Interviewer: What are the two starting sequences?

Designer: The target is a heme-binding protein from Streptomyces: MRGSVTVLDAGGHLLGFRRDDAAVLISGETSTRKAYTALQLDTPTADLVELVRPDGLFHTLPTALDRPLLFLAGGVPLHRDGRLIGAIGFGGGAPEQDHRIVTAAIAEADLA

The binder is an antibody Fv: VH: DVQLQESGPSLVKPSQTLSLTCSVTGDSVRSSLWSWIRKFPGNRLEYMGYVKSPRLKGYNPSLKSRISITRDTSKNQYYLDLNSVTTEDTATYYCANSSLEYWGQGTLVTVSA VL: DIVLTQSPATLSVTPGNSVSLSCRASQSIESRLHWYQQKSHESPRLLIKYANRLESGIPSRFSGSGSGTDFTLSINSVETEDFGMYFCQQSYELPLTFGGGTKLEIK

A model of the two together, with the target as the first chain:
């Protein structure tokens, strides 16, 4: 695993961060921004990618806000009993691989 | 293949709430963004709004105070609630996906005393 | 809201002839204009997306052109199954909006 993972609580505060020794340095920032984005919209960032594409419904959103959003797969909201309790993000791999990593972690922890 | 089917009452009295269900098959309600559209007598189409998640949803400003769109991922359904209806809300109501490529068959709702 | 104005409201044509339908937007919508066909008692059917991209399963006699504010749907050699209503729809900004429609009918 060549990346970083960020876990945020429902208020957006850092609960945990880990960066692999071999991960590129920017992976810490991207993992955090993916988690933040998923939390803010209560939506996996993988689902936002198509919406913010040039031909997507929210095509202007990436440039409309001065916020630390990142519209790449790898961020997923966390739920317990249907309630949003936080978000997790992974950065450093291909976006689709990052998404699979976090969704597998969520499924194992029963936090979908 | 994605399939959508509207269901609900065909007759609603003025001042009541119009409630419709869209049942989705061939895709997960959780994984996509879903819309409601209506067609008035006289062939005017109006986009009503969408839902993706509890924090990502939006409504046509013309309906903002009266409309709610929600989902139930366990039933693979999403819903339209339109409050305080009048005869001007008589229309055929459609559910559709985000790109408006897949539409339900539509359900005519008449608002009459 | 972006207003889409379709003209003519009604277009009468003899099968075999070609027609063009117009959609004008109240502001530039780039190429984010889509065309639908709707026959009586049916749901709208997507024909053209993004001004000129023919949807899978739609006959090649349908084509679209334009960008910015002026858009055209063309039907070469109209067939009897082509009669019905045609709507344009913009996806440039929310709320999504539709044109008032053009009725294509037999002459």
């Amino acid at each position: 695993m060549r990346g970083s993972v960020t876990v945020l609580d429902a208020g957006g505060h850092l609960l945990g961060f880990r960066r692999d020794d071999a991960a590129v340095l920017i992976s810490g920032e991207t993992s955090t921004r993916k988690a933040y984005t998923a939390l803010q919209l209560d939506t996996p960032t993988a689902d936002l990618v198509e919406l913010v594409r040039p031909d997507g419904l929210f095509h202007t959103l990436p440039t409309a806000l001065d916020r630390p959003l990142l519209f790449l797969a790898g961020g997923v909201p966390l739920h317990r009993d249907g309630r949003l309790i936080g978000a997790i993000g992974f950065g450093g791999g291909a976006p689709e691989q990052d998404h699979r990593i976090v969704t597998a972690a969520i499924a194992e922890a029963d936090l979908a | 293949d994605v399939q959508l089917q509207e269901s609900g009452p065909s007759l609603v009295k003025p001042s009541q709430t119009l409630s419709l269900t869209c049942s989705v098959t061939g895709d997960s309600v959780r994984s996509s963004l879903w819309s409601w559209i209506r067609k008035f007598p006289g062939n005017r189409l109006e986009y009503m709004g969408y839902v993706k998640s509890p924090r990502l949803k939006g409504y046509n400003p013309s309906l903002k105070s009266r409309i709610s769109i929600t989902r139930d991922t366990s039933k693979n359904q999403y819903y339209l609630d339109l409050n305080s209806v009048t005869t001007e809300d008589t229309a055929t109501y459609y559910c559709a996906n985000s790109s408006l490529e897949y539409w339900g068959q539509g359900t005519l709702v008449t608002v009459s005393a | 809201d972006i207003v889409l104005t379709q003209s003519p409201a009604t277009l009468s044509v003899t099968p075999g002839n070609s027609v063009s339908l117009s959609c004008r937007a109240s502001q530039s919508i780039e190429s984010r204009l889509h065309w639908y066909q709707q026959k009586s008692h049916e749901s709208p059917r997507l024909l053209i997306k993004y001004a000129n991209r023919l949807e899978s399963g739609i006959p090649s006699r349908f084509s679209g052109s334009g960008s910015g504010t002026d858009f055209t749907l063309s039907i070469n050699s109209v067939e009897t199954e082509d009669f019905g209503m045609y709507f344009c729809q913009q996806s440039y900004e929310l709320p999504l909006t539709f044109g008032g429609g053009t009725k294509l009918e037999i002459k």

Interviewer: Where do they meet?

Designer: Mainly along target residues L39 to H59, where helices and loops present hydrophobic L51, L57 and F58 near acidic D42, D47, E50 and D55. H: and L: mark the antibody's heavy and light chains, target residues have no prefix, and numbering is sequential along each chain. All structures and binding effects here, however plausible, are computed rather than measured.

Interviewer: What does H:S53Y do in CDR-H2?

Designer: Predicted binding is reduced. The serine hydrogen-bonds to T43 and the backbone of L41 and D42, while the tyrosine variant cannot be placed reliably. A large ring probably doesn't fit where a small hydroxyl sits so close to the target's backbone.

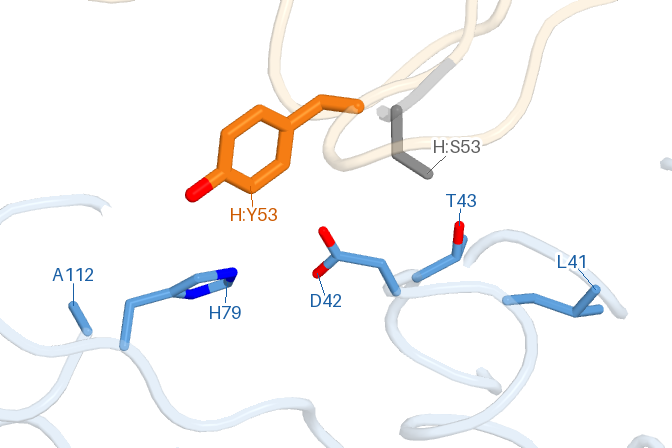
H:S53Y near L41, D42 and T43, overlaid on the baseline pose, with the old side chain gray, the new one orange and target residues blue. Here and below, any dashes link polar atoms that lie close in one sampled model; the text goes by what most predictions agree on, which may be fewer bonds.

Interviewer: And L:L94D, in CDR-L3?

Designer: The predicted effect is negative. Leucine rests against L57 and F58, and with aspartate the binding geometry becomes uncertain. Burying a charge against that hydrophobic pair is likely to be costly.

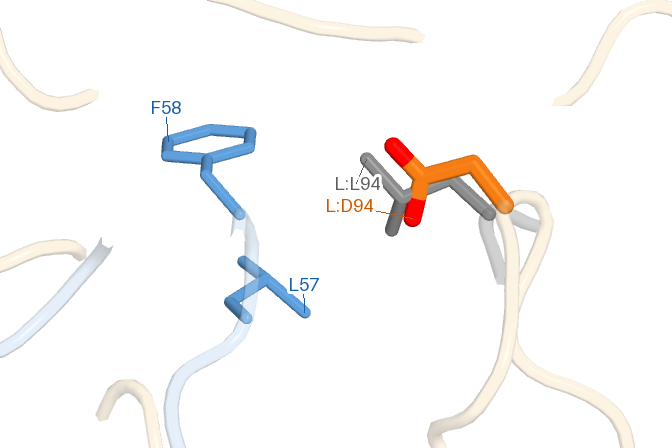
L:L94D beside L57 and F58, overlaid on the baseline pose.

Interviewer: What about H:R30I with H:L56I?

Designer: That variant is expected to be a weaker binder. H:R30 in CDR-H1 only grazes D47, and H:L56 in CDR-H2 lies against F58. No dependable pose emerges, so the cause could be the lost positive charge, isoleucine's different branching, or both.

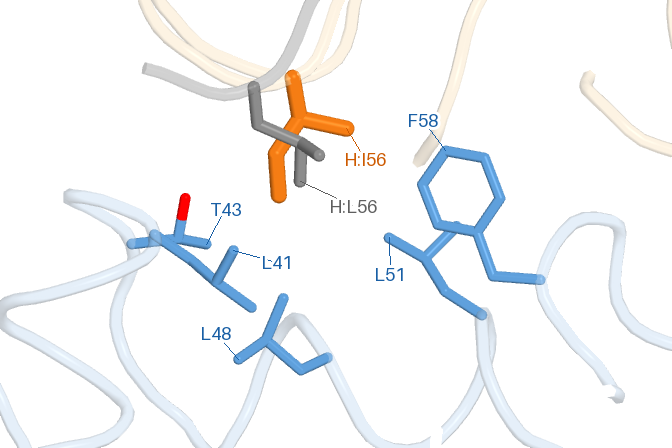
H:L56I with L41, T43, L48, L51 and F58.

Interviewer: How does H:S53L with H:R55E fare?

Designer: The modelled interaction gets weaker, and the placement is unclear. Besides removing the serine's hydrogen bonds, it replaces a CDR-H2 arginine that bonds to the L39 backbone and lies against Q40, L41, D42 and L84. Glutamate cannot donate that bond and may repel D42, though either change could be responsible.

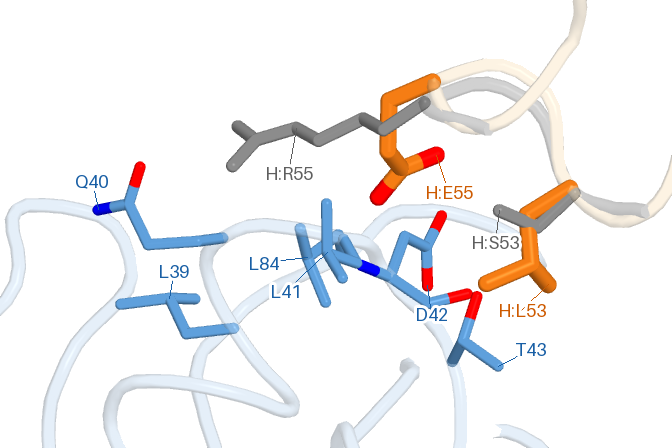
H:S53L and H:R55E by L39 to T43 and L84, overlaid on the baseline pose.

Interviewer: What happens with L:Y92N in CDR-L3?

Designer: Predicted binding is improved, making this the baseline. The ring's packing against H59 goes, but the hydrogen bond to H59 survives because it uses the binder's backbone. Elsewhere, L:R53 gains a salt bridge to D55. The smaller residue may let the light chain settle differently.

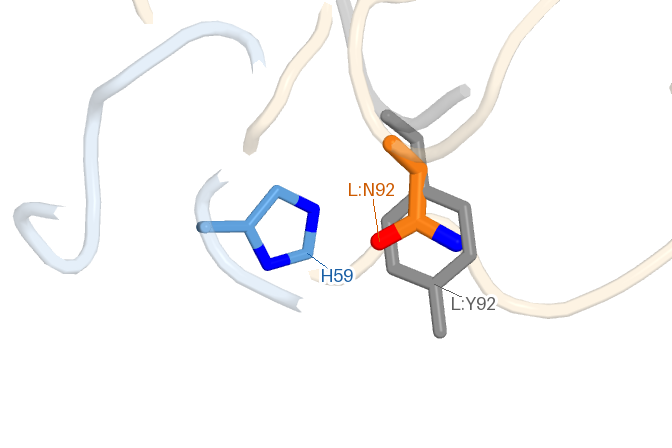
L:Y92N beside H59.

Interviewer: And L:L94F?

Designer: A large predicted loss. Leucine's fit against L57 and F58 gives way to an unresolved pose. Phenylalanine is hydrophobic too, so I infer that shape matters and the rigid ring is too bulky here.

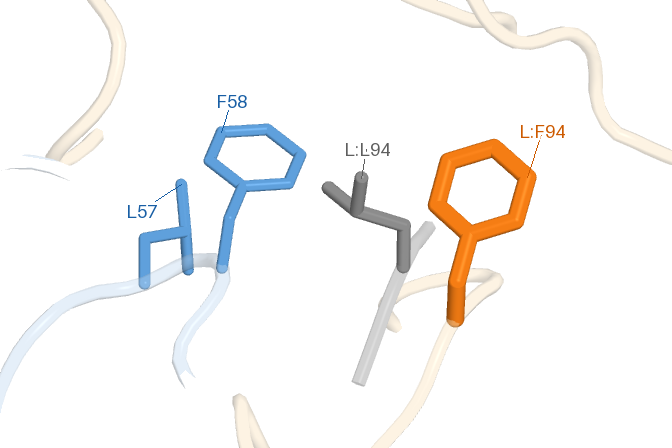
L:L94F with L57 and F58.

Interviewer: What does H:S99Y do in CDR-H3?

Designer: The modelled interaction gets much stronger, and the change is carried forward. Serine has no lasting contact, whereas tyrosine packs against E50, L51, G56 and L57 and hydrogen-bonds to E50 and the L57 backbone. A ring with a polar tip seems well suited to this mixed surface, even though L:L94 loses its L57 contact.

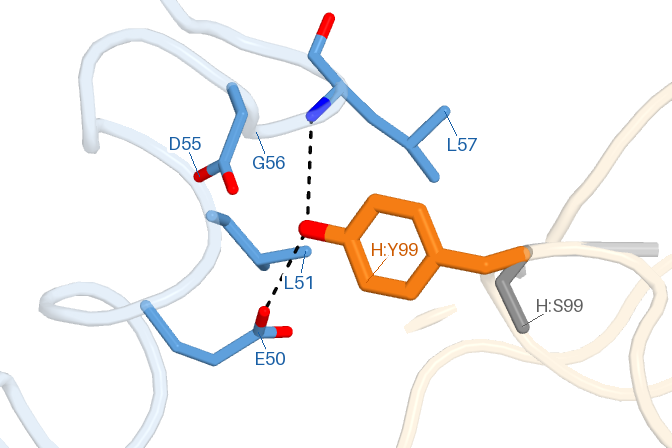
H:S99Y among E50, L51, D55, G56 and L57.

Interviewer: What about H:S98G, L:S31K and L:L94M together?

Designer: The predicted effect is positive, so all three join the baseline. H:98 in CDR-H3 only brushes L57 before and after, and L:31 in CDR-L1 makes no stable contact either way. At L:94, methionine touches L57 where leucine touched F58. A flexible hydrophobic chain may suit that spot, but the credit cannot be divided.

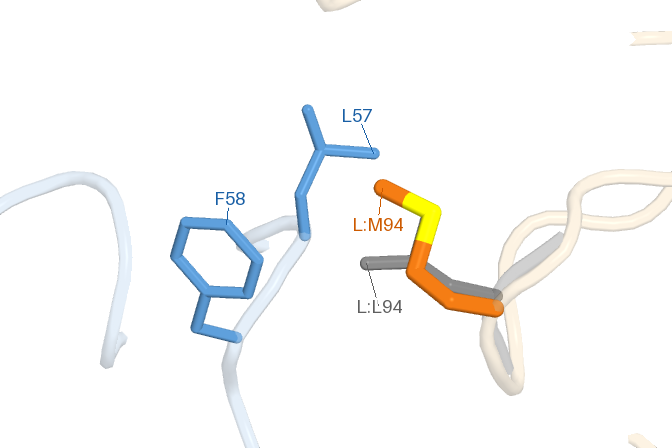
L:L94M next to L57 and F58.

Interviewer: And H:R30Y, L:R32L and L:M94Y?

Designer: Predicted binding is sharply reduced, with no trustworthy pose. L:R32 in CDR-L1 hydrogen-bonds to H59 and the P54 backbone, which leucine's side chain cannot do. L:94 again receives a ring, and H:30 loses its charge near D47. Any of these may contribute.

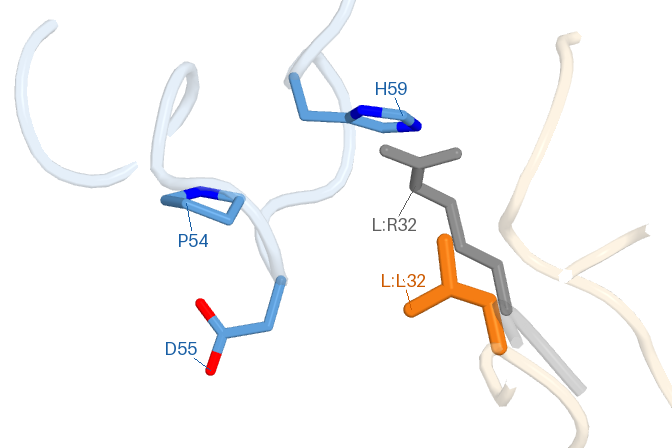
L:R32L with P54, D55 and H59.

Interviewer: What comes of L:Y50F in CDR-L2?

Designer: Predicted binding is essentially unchanged, and the baseline keeps tyrosine. Phenylalanine loses the hydrogen bond to the D55 backbone but still packs against that residue, suggesting the hydroxyl adds little.

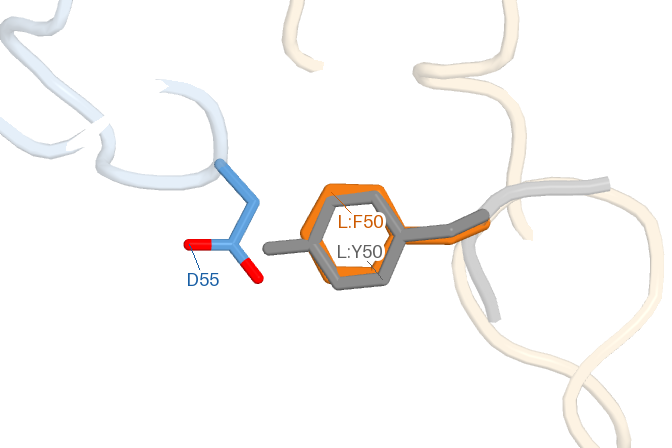
L:Y50F beside D55.

Interviewer: How about H:E101D with L:P95L?

Designer: A predicted gain, and both are carried forward. Neither position, in CDR-H3 and CDR-L3 respectively, has a steady target contact before or after, and H:L33 loses its packing on L51. The contacts don't explain this result, though an effect on loop shape is possible.

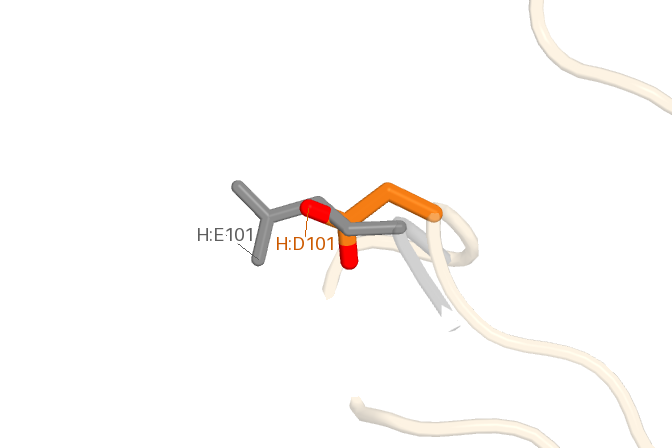
H:E101D, with no target residue close enough to draw.

Interviewer: What about H:L56Q with L:Y50F?

Designer: This is expected to be a much weaker binder, and its orientation is uncertain. Since L:Y50F alone is neutral on an earlier baseline, suspicion falls on H:L56Q, which replaces a hydrophobic partner of F58 with a polar amide.

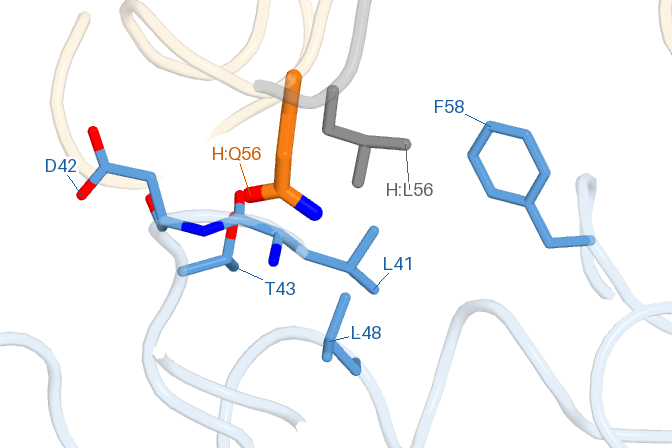
H:L56Q near L41, D42, T43, L48 and F58, overlaid on the baseline pose.

Interviewer: And H:R55D with L:Y50R?

Designer: The predicted effect is strongly negative. Aspartate at H:55 retains only the L41 contact, losing the L39 hydrogen bond and the packing on Q40, D42 and L84. H:K52 also stops packing against D47. Arginine at L:50 touches D55 but forms neither the old hydrogen bond nor a salt bridge. The loss of H:R55 looks the likelier cause, though it isn't isolated.

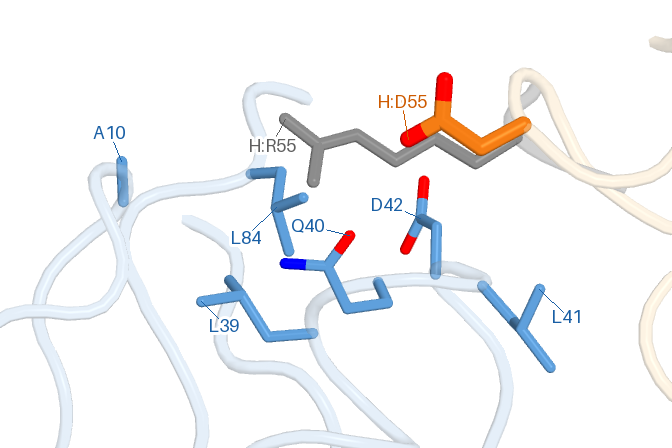
H:R55D with A10, L39 to D42 and L84.

Interviewer: What does H:G98N do?

Designer: The modelled interaction gets weaker. Glycine skims L57, and asparagine adds only a faint touch on E50, while neighboring H:Y99 loses contact with L51. The added bulk, or the loss of glycine's flexibility, may shift the tyrosine.

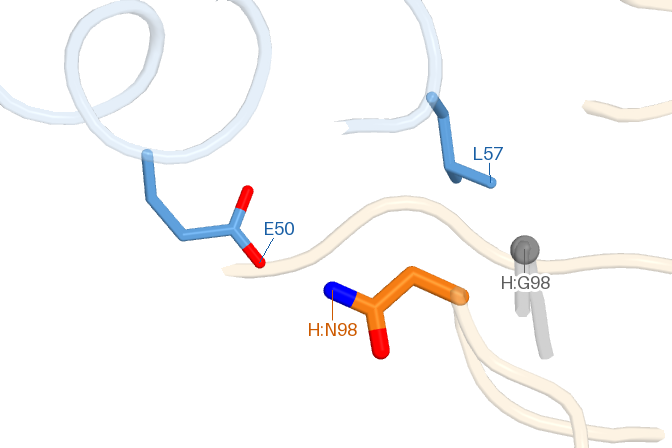
H:G98N near E50 and L57.

Interviewer: How does H:Y50M with H:Y99T fare?

Designer: Predicted binding is greatly reduced. Methionine at H:50 in CDR-H2 still packs on F58, as tyrosine does. Threonine at H:99 keeps none of the ring's packing or hydrogen bonds, and L:M94 loses L57. That points mainly to H:99, where serine also fails to engage, although methionine may contribute.

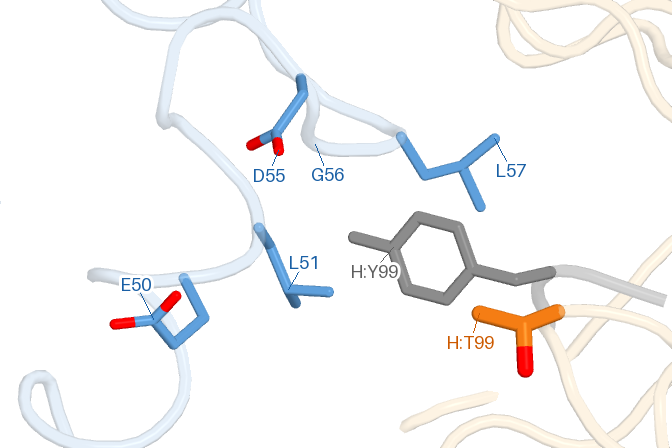
H:Y99T with E50, L51, D55, G56 and L57.

Interviewer: And L:Y50N with L:S91F?

Designer: A predicted loss. Asparagine at L:50 hardly reaches D55, giving up tyrosine's packing and hydrogen bond. In CDR-L3, L:S91 lightly touches L57 and H59, while phenylalanine packs on D55 instead. H:Y99 also loses its bond and packing with E50, so the new ring seems not to make up for the disruption.

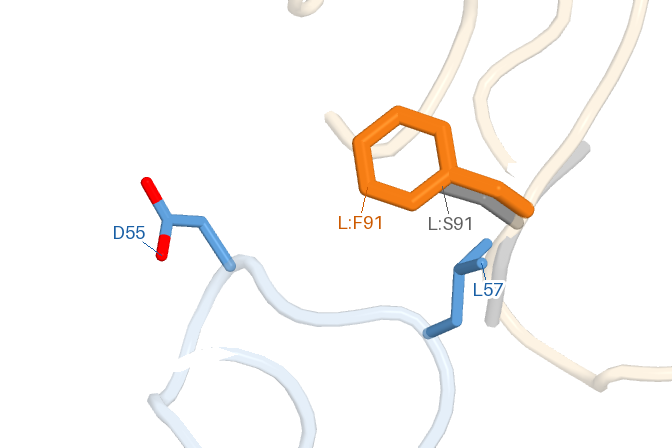
L:S91F with D55 and L57.

Interviewer: Which design comes out best overall?

Designer: The one carrying H:S98G, H:S99Y, H:E101D, L:S31K, L:Y92N, L:L94M and L:P95L. It is expected to be a much stronger binder than the start, and its interface is modelled with confidence: VH: DVQLQESGPSLVKPSQTLSLTCSVTGDSVRSSLWSWIRKFPGNRLEYMGYVKSPRLKGYNPSLKSRISITRDTSKNQYYLDLNSVTTEDTATYYCANGYLDYWGQGTLVTVSA VL: DIVLTQSPATLSVTPGNSVSLSCRASQSIEKRLHWYQQKSHESPRLLIKYANRLESGIPSRFSGSGSGTDFTLSINSVETEDFGMYFCQQSNEMLLTFGGGTKLEIK

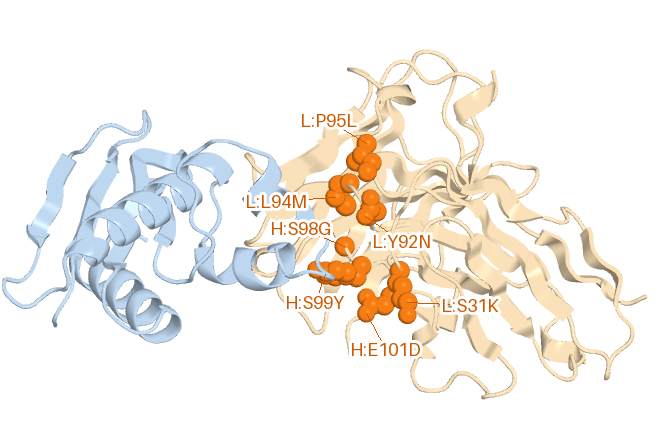
The final complex, with the target pale blue, the binder pale orange and side chains that differ from the start as orange spheres.

Interviewer: So what does this target want from a binder?

Designer: The predictions favor hydrophobic cover for L57 and F58, supplied by H:L33, H:Y50, H:L56, L:M94 and L:L96. The clearest single gain is tyrosine at H:99, packing on L51 and L57 while hydrogen-bonding to E50 and the L57 backbone, with glycine preferred to asparagine beside it.

Around that core, they favor a small hydrogen-bonding serine at H:53 and positive residues: H:K52 by D47, H:R55 along L39 to D42, L:R53 by D55, and L:R32 by P54 and H59. Either tyrosine or phenylalanine serves at L:50, and asparagine is preferred to tyrosine at L:92.

They disfavor bulk at H:53, aspartate or aromatic rings at L:94, and a short side chain at H:99. Acids at H:55 and replacements for H:L56 or L:R32 also look risky, though that evidence comes only from combined changes.